# Shaping a nanobody against peptide deformylase

The target is peptide deformylase from the PVC group: MLRQKAVEVTTVTAEIHELAKEMLETMHVEGGVGLAAEQVGRTERMFIVDIPVDSDVGDDGVRENPAVDMPLVFINPKITGHTDDVQIGPEGCLSFPDIFANVERWYEVDAQYIDLDGFPKTIHAKGLLARAIQHELDHLNGILLVDRMSHVKKVALSGKLKRLVKETKKAL

The starting nanobody, numbered sequentially along its chain: EVQLVESGGGLVQAGESLRLSCAASGSISSIDAMGWYRQPPGKQREGVAAIWNDGSTVYAESVKGRFAISKANAKNTVYLQMNSLRPEDTAVYYCKVLTPRGEYWGQGTQVTVSS

Predicted structure:
């Protein structure tokens, strides 16, 4: 399941609208800024993003994405461009509780997607929004947080990962 | 820079038809989708119809069966055939072109449908 690629949405139905609503509620309960459909046990190629205004500021205190209204629902998203600038920052994953890693992401990306009305959209995103889009797209592509870690970080966490596997087996 | 030139708007009576066209010109390397949006008086802009490069289409529920979107790829032009017009179709209609790097919007054309 964790490495399964998401399935493209061919039609934006009432069921997709309900899925988006469920995902938004789940994300708010968990306190995140993004959520992919796989995290609620679904396979649809969609994720949501909801970045608070006070979290959408760079080091200079200036809003990075002032024209973007939250929340955003991304259906069949893809990255279509980026600048060369990168950012390094913390990311977590539900599949690895209590494990966080600093991950390098592009600072600015262009993405195309379908909105809840079924219409094609483009977004130019910076900073945390750009990080969230890249993170959630990894979920849709079956890419795990460990795949983004350095080798040294993976070794440092290997004992924790082995304990999680052992505890899961004992629970059977 | 991409320029969008819309035409075909105007004043018509309910039940009549109009055809909008929008030609894209300028520095265009590729077009992924083209479409029409509208802003009714006192309301937010809403999607009307869109067509992808592969010819697949989407329509807002309120216009399905009455409006038809089409394109002429060689001219980078999108058309909106609007049949059986109703007063609620009154709006400024905007052309949109979607490329890998962004969205480009026309300046809009007024469509007014009198009862």
């Amino acid at each position: 399941m964790l490495r399964q690629k998401a399935v493209e949405v061919t039609t934006v139905t009432a069921e997709i609208h309900e899925l988006a609503k469920e995902m938004l509620e789940t994300m708010h309960v968990e306190g995140g800024v993004g959520l992919a459909a796989e995290q609620v046990g679904r396979t649809e190629r969609m994720f949501i993003v909801d970045i608070p205004v006070d979290s959408d500021v760079g080091d200079d205190g200036v809003r990075e994405n002032p024209a973007v209204d939250m929340p955003l629902v991304f259906i069949n998203p893809k990255i279509t461009g980026h600048t060369d600038d990168v950012q390094i920052g913390p990311e977590g994953c539900l599949s690895f509780p209590d494990i966080f890693a600093n991950v390098e992401r592009w600072y600015e990306v262009d993405a195309q997607y379908i909105d809840l009305d079924g219409f094609p959209k483009t977004i130019h995103a910076k900073g945390l929004l750009a990080r969230a889009i890249q993170h959630e797209l990894d979920h849709l592509n079956g890419i795990l947080l460990v795949d983004r870690m350095s080798h040294v970080k993976k070794v440092a966490l290997s004992g924790k990962l082995k304990r999680l596997v052992k505890e899961t087996k004992k629970a059977l | 820079e991409v320029q969008l030139v819309e035409s075909g708007g105007g004043l018509v009576q309910a039940g009549e038809s109009l055809r909008l066209s929008c030609a894209a010109s300028g520095s265009i390397s590729s077009i992924d989708a083209m479409g029409w949006y509208r802003q009714p008086p006192g309301k937010q802009r809403e999607g009307v119809a869109a067509i992808w490069n592969d010819g697949s289409t989407v329509y807002a529920e309120s216009v399905k069966g009455r409006f038809a979107i089409s394109k002429a790829n060689a001219k980078n032009t999108v058309y909106l055939q609007m049949n059986s017009l109703r007063p609620e179709d009154t709006a400024v209609y905007y052309c949109k072109v979607l490329t890998p790097r962004g969205e480009y919007w026309g300046q809009g054309t007024q469509v007014t449908v009198s009862s």

All structures and binding effects described here come from computation, not measurement.

## CDR3 and the surface around target Pro120

Problem: What happens in the first round, with phenylalanine in place of Leu98 and serine in place of Thr99 in the binder's CDR3?

Solution: The variant ranks lower than the start. Leu98 lies against target Pro120, Lys121 and Thr122, while Thr99 has no lasting partner. The variant cannot be placed reliably, perhaps because a rigid ring fits poorly where leucine sits.

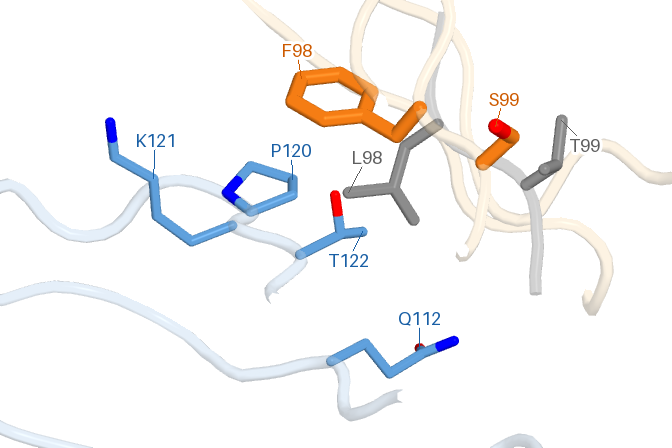
Phenylalanine in place of Leu98 and serine in place of Thr99, with old side chains gray, new ones orange, and target Pro120, Lys121 and Thr122 blue. These views use one predicted model apiece and draw its polar contacts as dashes; some don't hold up in repeat predictions, and the text doesn't count them.

Problem: What about proline in place of Ala50 in CDR2 and histidine in place of Arg101 in CDR3?

Solution: The pair is expected to hurt, so the start remains the current lead. Ala50 nestles against target Phe119 and Pro120, whereas Arg101 has no consistent contact. No clear binding mode emerges, possibly because proline distorts the backbone.

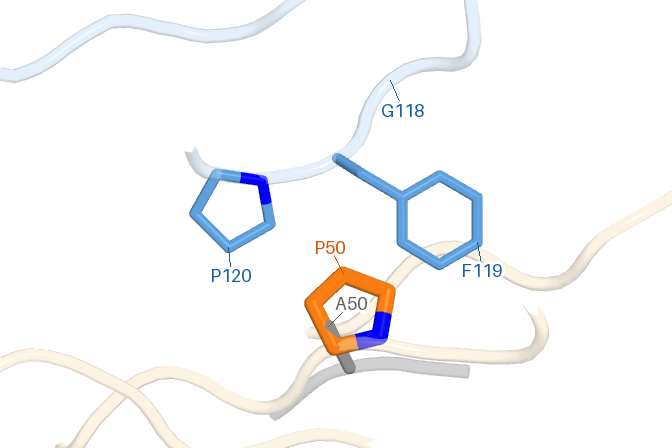
Proline in place of Ala50, overlaid on the earlier pose beside target Phe119 and Pro120.

Problem: How does the binder fare with glutamate in place of Asp32 in CDR1, asparagine in place of Leu98 and histidine in place of Arg101?

Solution: It ranks higher and becomes the current lead. Glu32 keeps the hydrogen bond to target Gln112, Asn98 trades some packing for one to the backbone of target Pro120, and His101 forms one to target Asp110. The binder's Thr99 backbone also bonds to target Thr122. The exposed target strands seem to welcome polar partners, though no replacement can be credited alone.

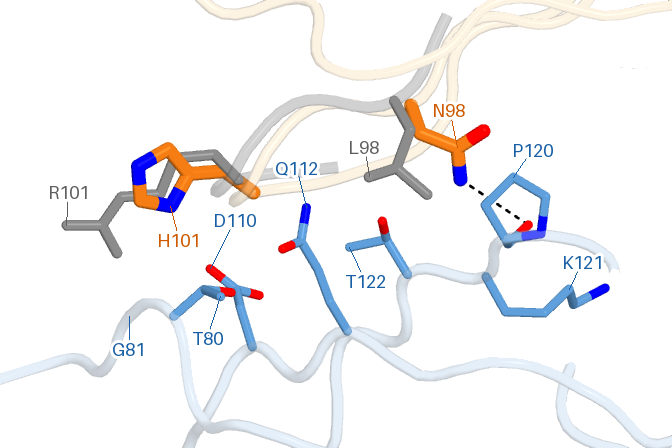
Asparagine in place of Leu98 and histidine in place of Arg101, near target Asp110, Pro120 and Thr122.

Problem: What follows from glutamate in place of Lys96 and arginine in place of Pro100, both in CDR3?

Solution: Predicted affinity is far lower. In the current lead, Lys96 hydrogen-bonds to the backbone of target Pro120, and the Pro100 backbone to target Thr80. The variant's position is uncertain, but glutamate cannot donate lysine's bond, and losing proline may loosen the loop.

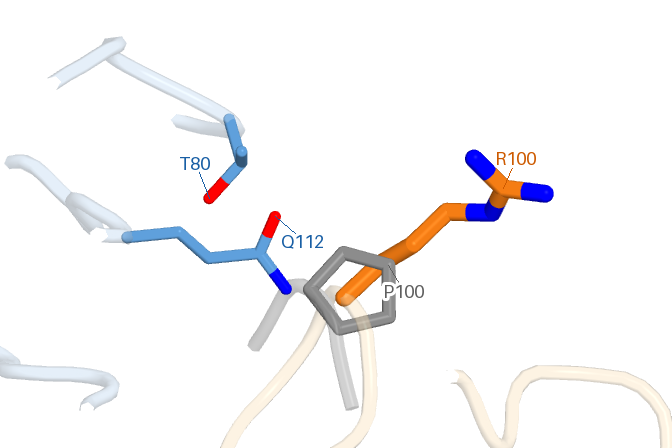
Arginine in place of Pro100, superimposed on the earlier pose near target Thr80 and Gln112.

Problem: How do leucine in place of Val58 in CDR2 and glutamine in place of Glu103 in CDR3 compare?

Solution: Together they are predicted to be strongly deleterious. Val58 rests on target Gly118 and Phe119, and Glu103 hydrogen-bonds to the backbone of target Thr122. With no dependable model of the complex, added bulk and lost charge are both plausible causes.

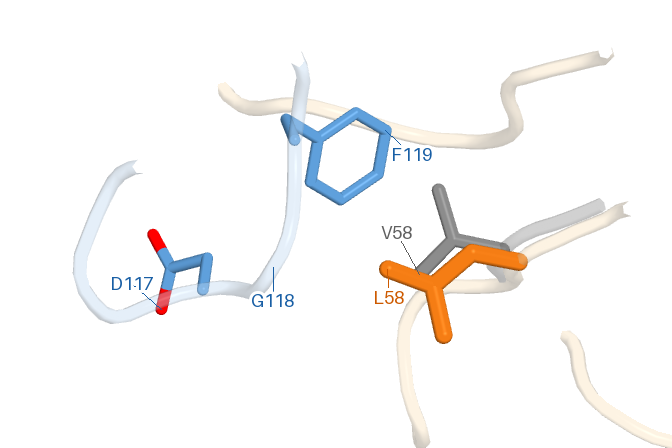
Leucine in place of Val58, overlaid on the earlier pose by target Gly118 and Phe119.

Problem: What if CDR3 takes leucine in place of Asn98, threonine in place of Gly102 and valine in place of Glu103?

Solution: This variant ranks far lower and finds no convincing pose. Leucine and valine side chains cannot reproduce the hydrogen bonds to the target backbone at Pro120 and Thr122. Gly102 only grazes target Thr122, but its flexibility may matter.

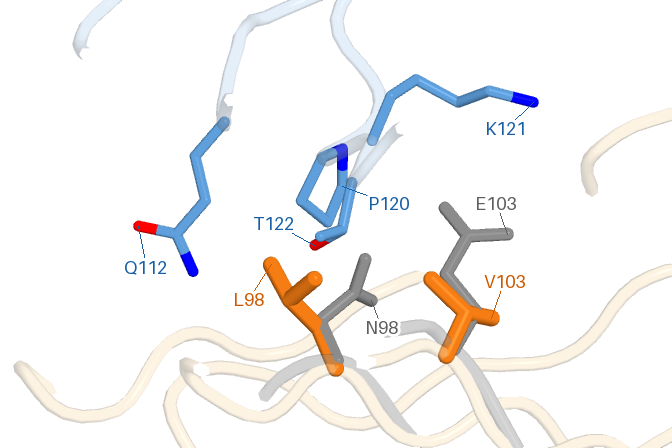
Leucine in place of Asn98 and valine in place of Glu103, set on the earlier pose along target Pro120 to Thr122.

## The CDR2 patch and the tip of CDR3

Problem: What comes of methionine in place of Trp52 in CDR2, with serine in place of His101?

Solution: These replacements are expected to hurt greatly. Trp52 covers target Ile114 and Pro120, and His101 bonds to target Asp110. The new arrangement is unresolved, but methionine lacks the broad ring and serine may be too short.

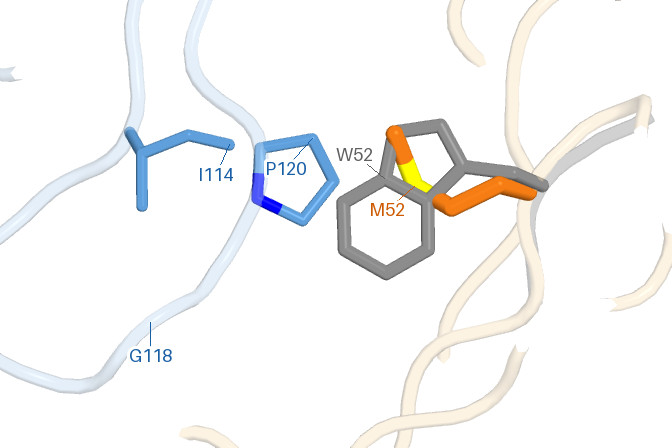
Methionine in place of Trp52, overlaid on the earlier pose near target Ile114 and Pro120.

Problem: How does a round with leucine in place of Ala50 and methionine in place of Pro100 turn out?

Solution: The design ranks far below the current lead, with no trustworthy placement. Leucine may crowd target Phe119 and Pro120, while methionine may relax the turn that meets target Thr80.

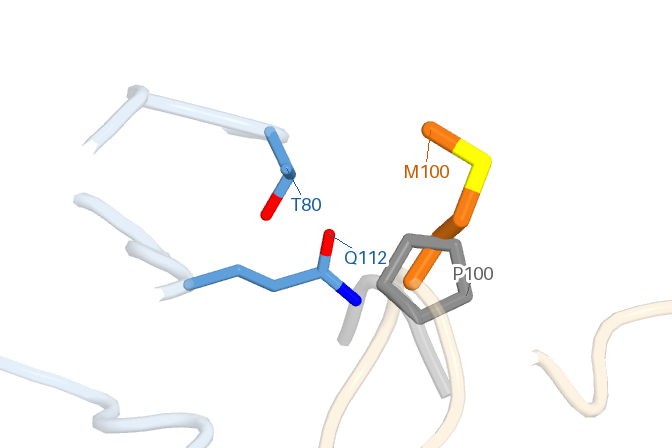
Methionine in place of Pro100, superimposed on the earlier pose beside target Thr80 and Gln112.

Problem: What about asparagine in place of Ala50 and proline in place of Gly102?

Solution: Predicted affinity is much lower. Asn50 still touches target Phe119 and Pro120, and the binder's framework Tyr37 gains contacts with both. However, binder Ala33 leaves target Pro120, and target Thr122 loses its bond to Thr99 and its light touch with position 102. Those losses may outweigh the gains.

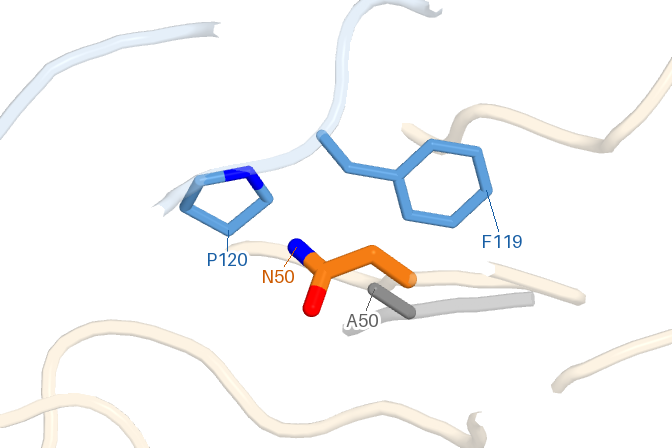
Asparagine in place of Ala50, beside target Phe119 and Pro120.

Problem: What is the effect of tyrosine in place of both Trp52 and His101?

Solution: It is predicted to be highly deleterious. No reliable pose shows whether the contacts with target Ile114, Pro120 and Asp110 survive. Aromatic character alone seems insufficient at one or both positions.

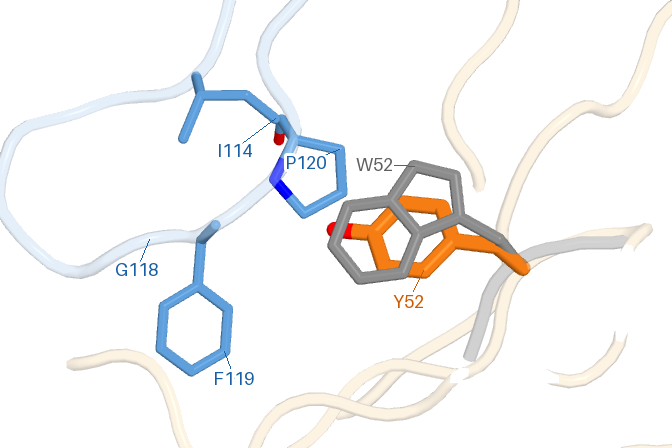
Tyrosine in place of Trp52, overlaid on the earlier pose near target Ile114 and Pro120.

## CDR1, CDR3 and the strands around target Thr122

Problem: How do aspartate in place of Glu32 and tyrosine in place of Glu103 fare?

Solution: The variant ranks far lower, and its orientation is unclear. Aspartate bonds to target Gln112 in the starting design, as Glu32 does, so suspicion falls on losing Glu103 and its bond to the backbone of target Thr122.

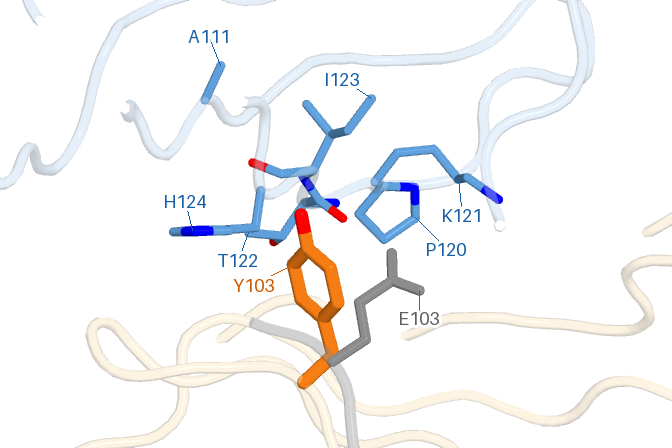
Tyrosine in place of Glu103, set on the earlier pose by target Lys121 and Thr122.

Problem: What happens with valine in place of Glu32 and arginine in place of His101?

Solution: Predicted affinity is higher, making this the current lead. Val32 exchanges a hydrogen bond for packing against target Gln112 and Thr122. Arg101 leans on and bonds to target His124 instead of Asp110. Binder Asn98 and Gly102 gain contacts with target Thr122, and Glu103 forms a salt bridge with target Lys121. This closer fit may offset contacts lost at target Gly118 and Thr80. Arg101 has no steady partner in the start, so its role seems to depend on its surroundings.

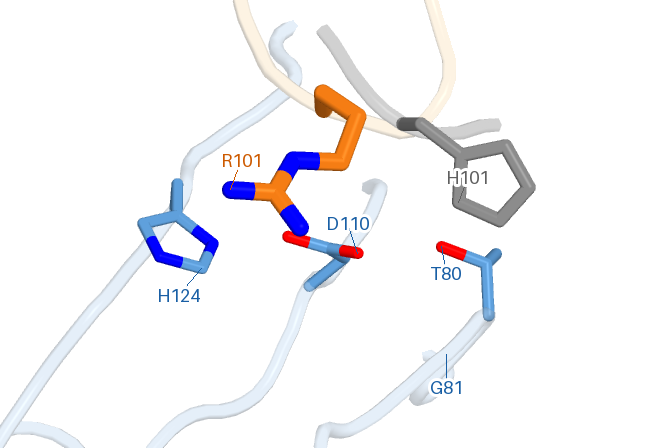
Arginine in place of His101, with target Asp110 and His124.

Problem: What if the binder carries glutamate in place of Val32, leucine in place of Asn98 and lysine in place of Pro100?

Solution: The trio is expected to hurt badly. The binder shifts, Glu32 only brushes target Gln112 and Thr122, and Lys100 loses proline's faint contacts. Leu98 touches target Pro120 and Lys121 but lacks asparagine's bond to Thr122. Binder Lys96 and Thr99 also lose their bonds to that strand, which new contacts, including a salt bridge from Asp54 to target Lys78, apparently cannot offset.

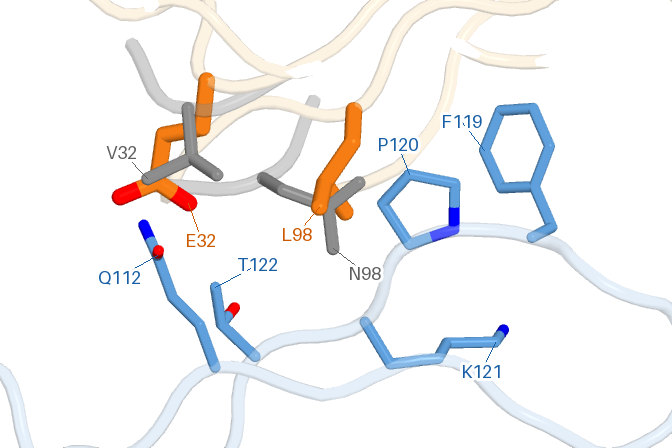
Leucine in place of Asn98 and glutamate in place of Val32, near target Gln112, Pro120 and Thr122.

Problem: What results from aspartate in place of Ala50 and glutamine in place of Glu103?

Solution: The design ranks much lower and has no settled pose. Aspartate would press a charge against nonpolar target Phe119 and Pro120, and glutamine would forfeit the salt bridge to target Lys121. Either could be responsible.

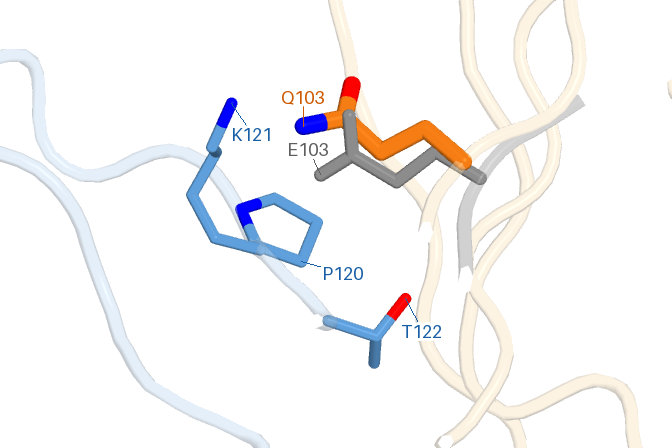
Glutamine in place of Glu103, overlaid on the earlier pose beside target Lys121 and Thr122.

Problem: How does a round with tyrosine in place of Val32 and isoleucine in place of Thr99 go?

Solution: The pair is predicted to be beneficial and is kept. Tyr32 retains valine's packing on target Gln112 and Thr122 and also reaches Pro120, which binder Asn98 stops resting against. Ile99 preserves the bond to target Thr122, made through its backbone, and Val58 regains target Gly118. The ring's wider coverage may explain the gain, although the two replacements are not tested apart.

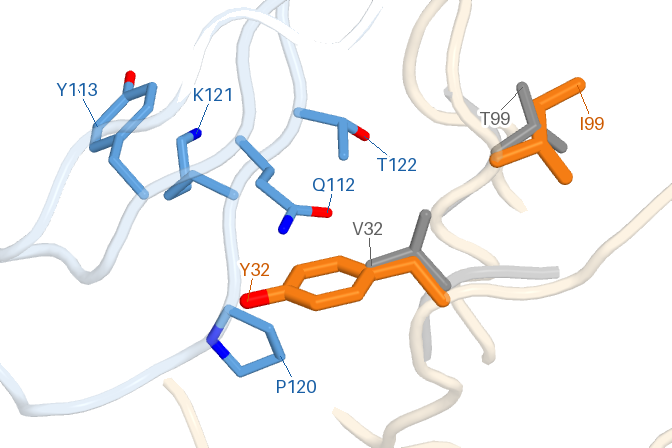
Tyrosine in place of Val32 and isoleucine in place of Thr99, with target Gln112, Pro120 and Thr122.

## The whole interface

The best design has Tyr32, Asn98 and Ile99 as its only differences from the start. It ranks far higher, and its interface is confidently predicted.

Its sequence is: EVQLVESGGGLVQAGESLRLSCAASGSISSIYAMGWYRQPPGKQREGVAAIWNDGSTVYAESVKGRFAISKANAKNTVYLQMNSLRPEDTAVYYCKVNIPRGEYWGQGTQVTVSS

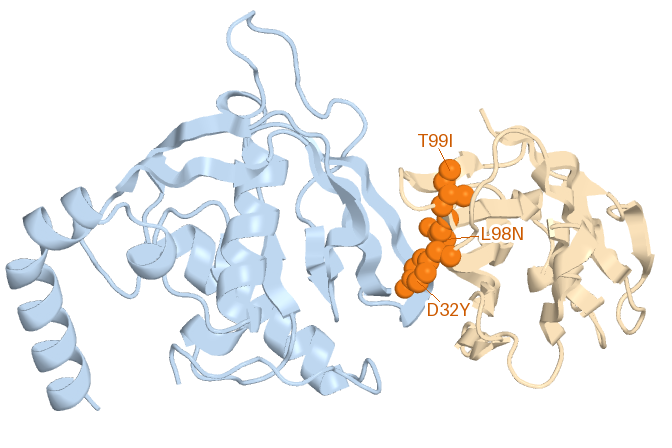
The final complex, with the target pale blue, the binder pale orange and side chains that differ from the start as orange spheres.

The predictions favor a binder that combines packing with hydrogen bonds along the target strand from Gly118 to His124. For packing, they favor a broad ring at binder position 32, small Ala33 and Ala50, aromatic Tyr37 and Trp52, and compact Val58. In CDR3, they favor Lys96 and Asn98 as hydrogen-bonding side chains, Arg101 against target His124, and acidic Glu103 beside target Lys121, with the backbones of positions 99 and 102 meeting target Thr122.

They disfavor larger residues at position 50, exchanging Asn98 for leucine, removing the charge of Glu103, and replacing Trp52, Pro100 or Gly102. Each caution rests on replacements made in combination, so the share of any one position remains an inference.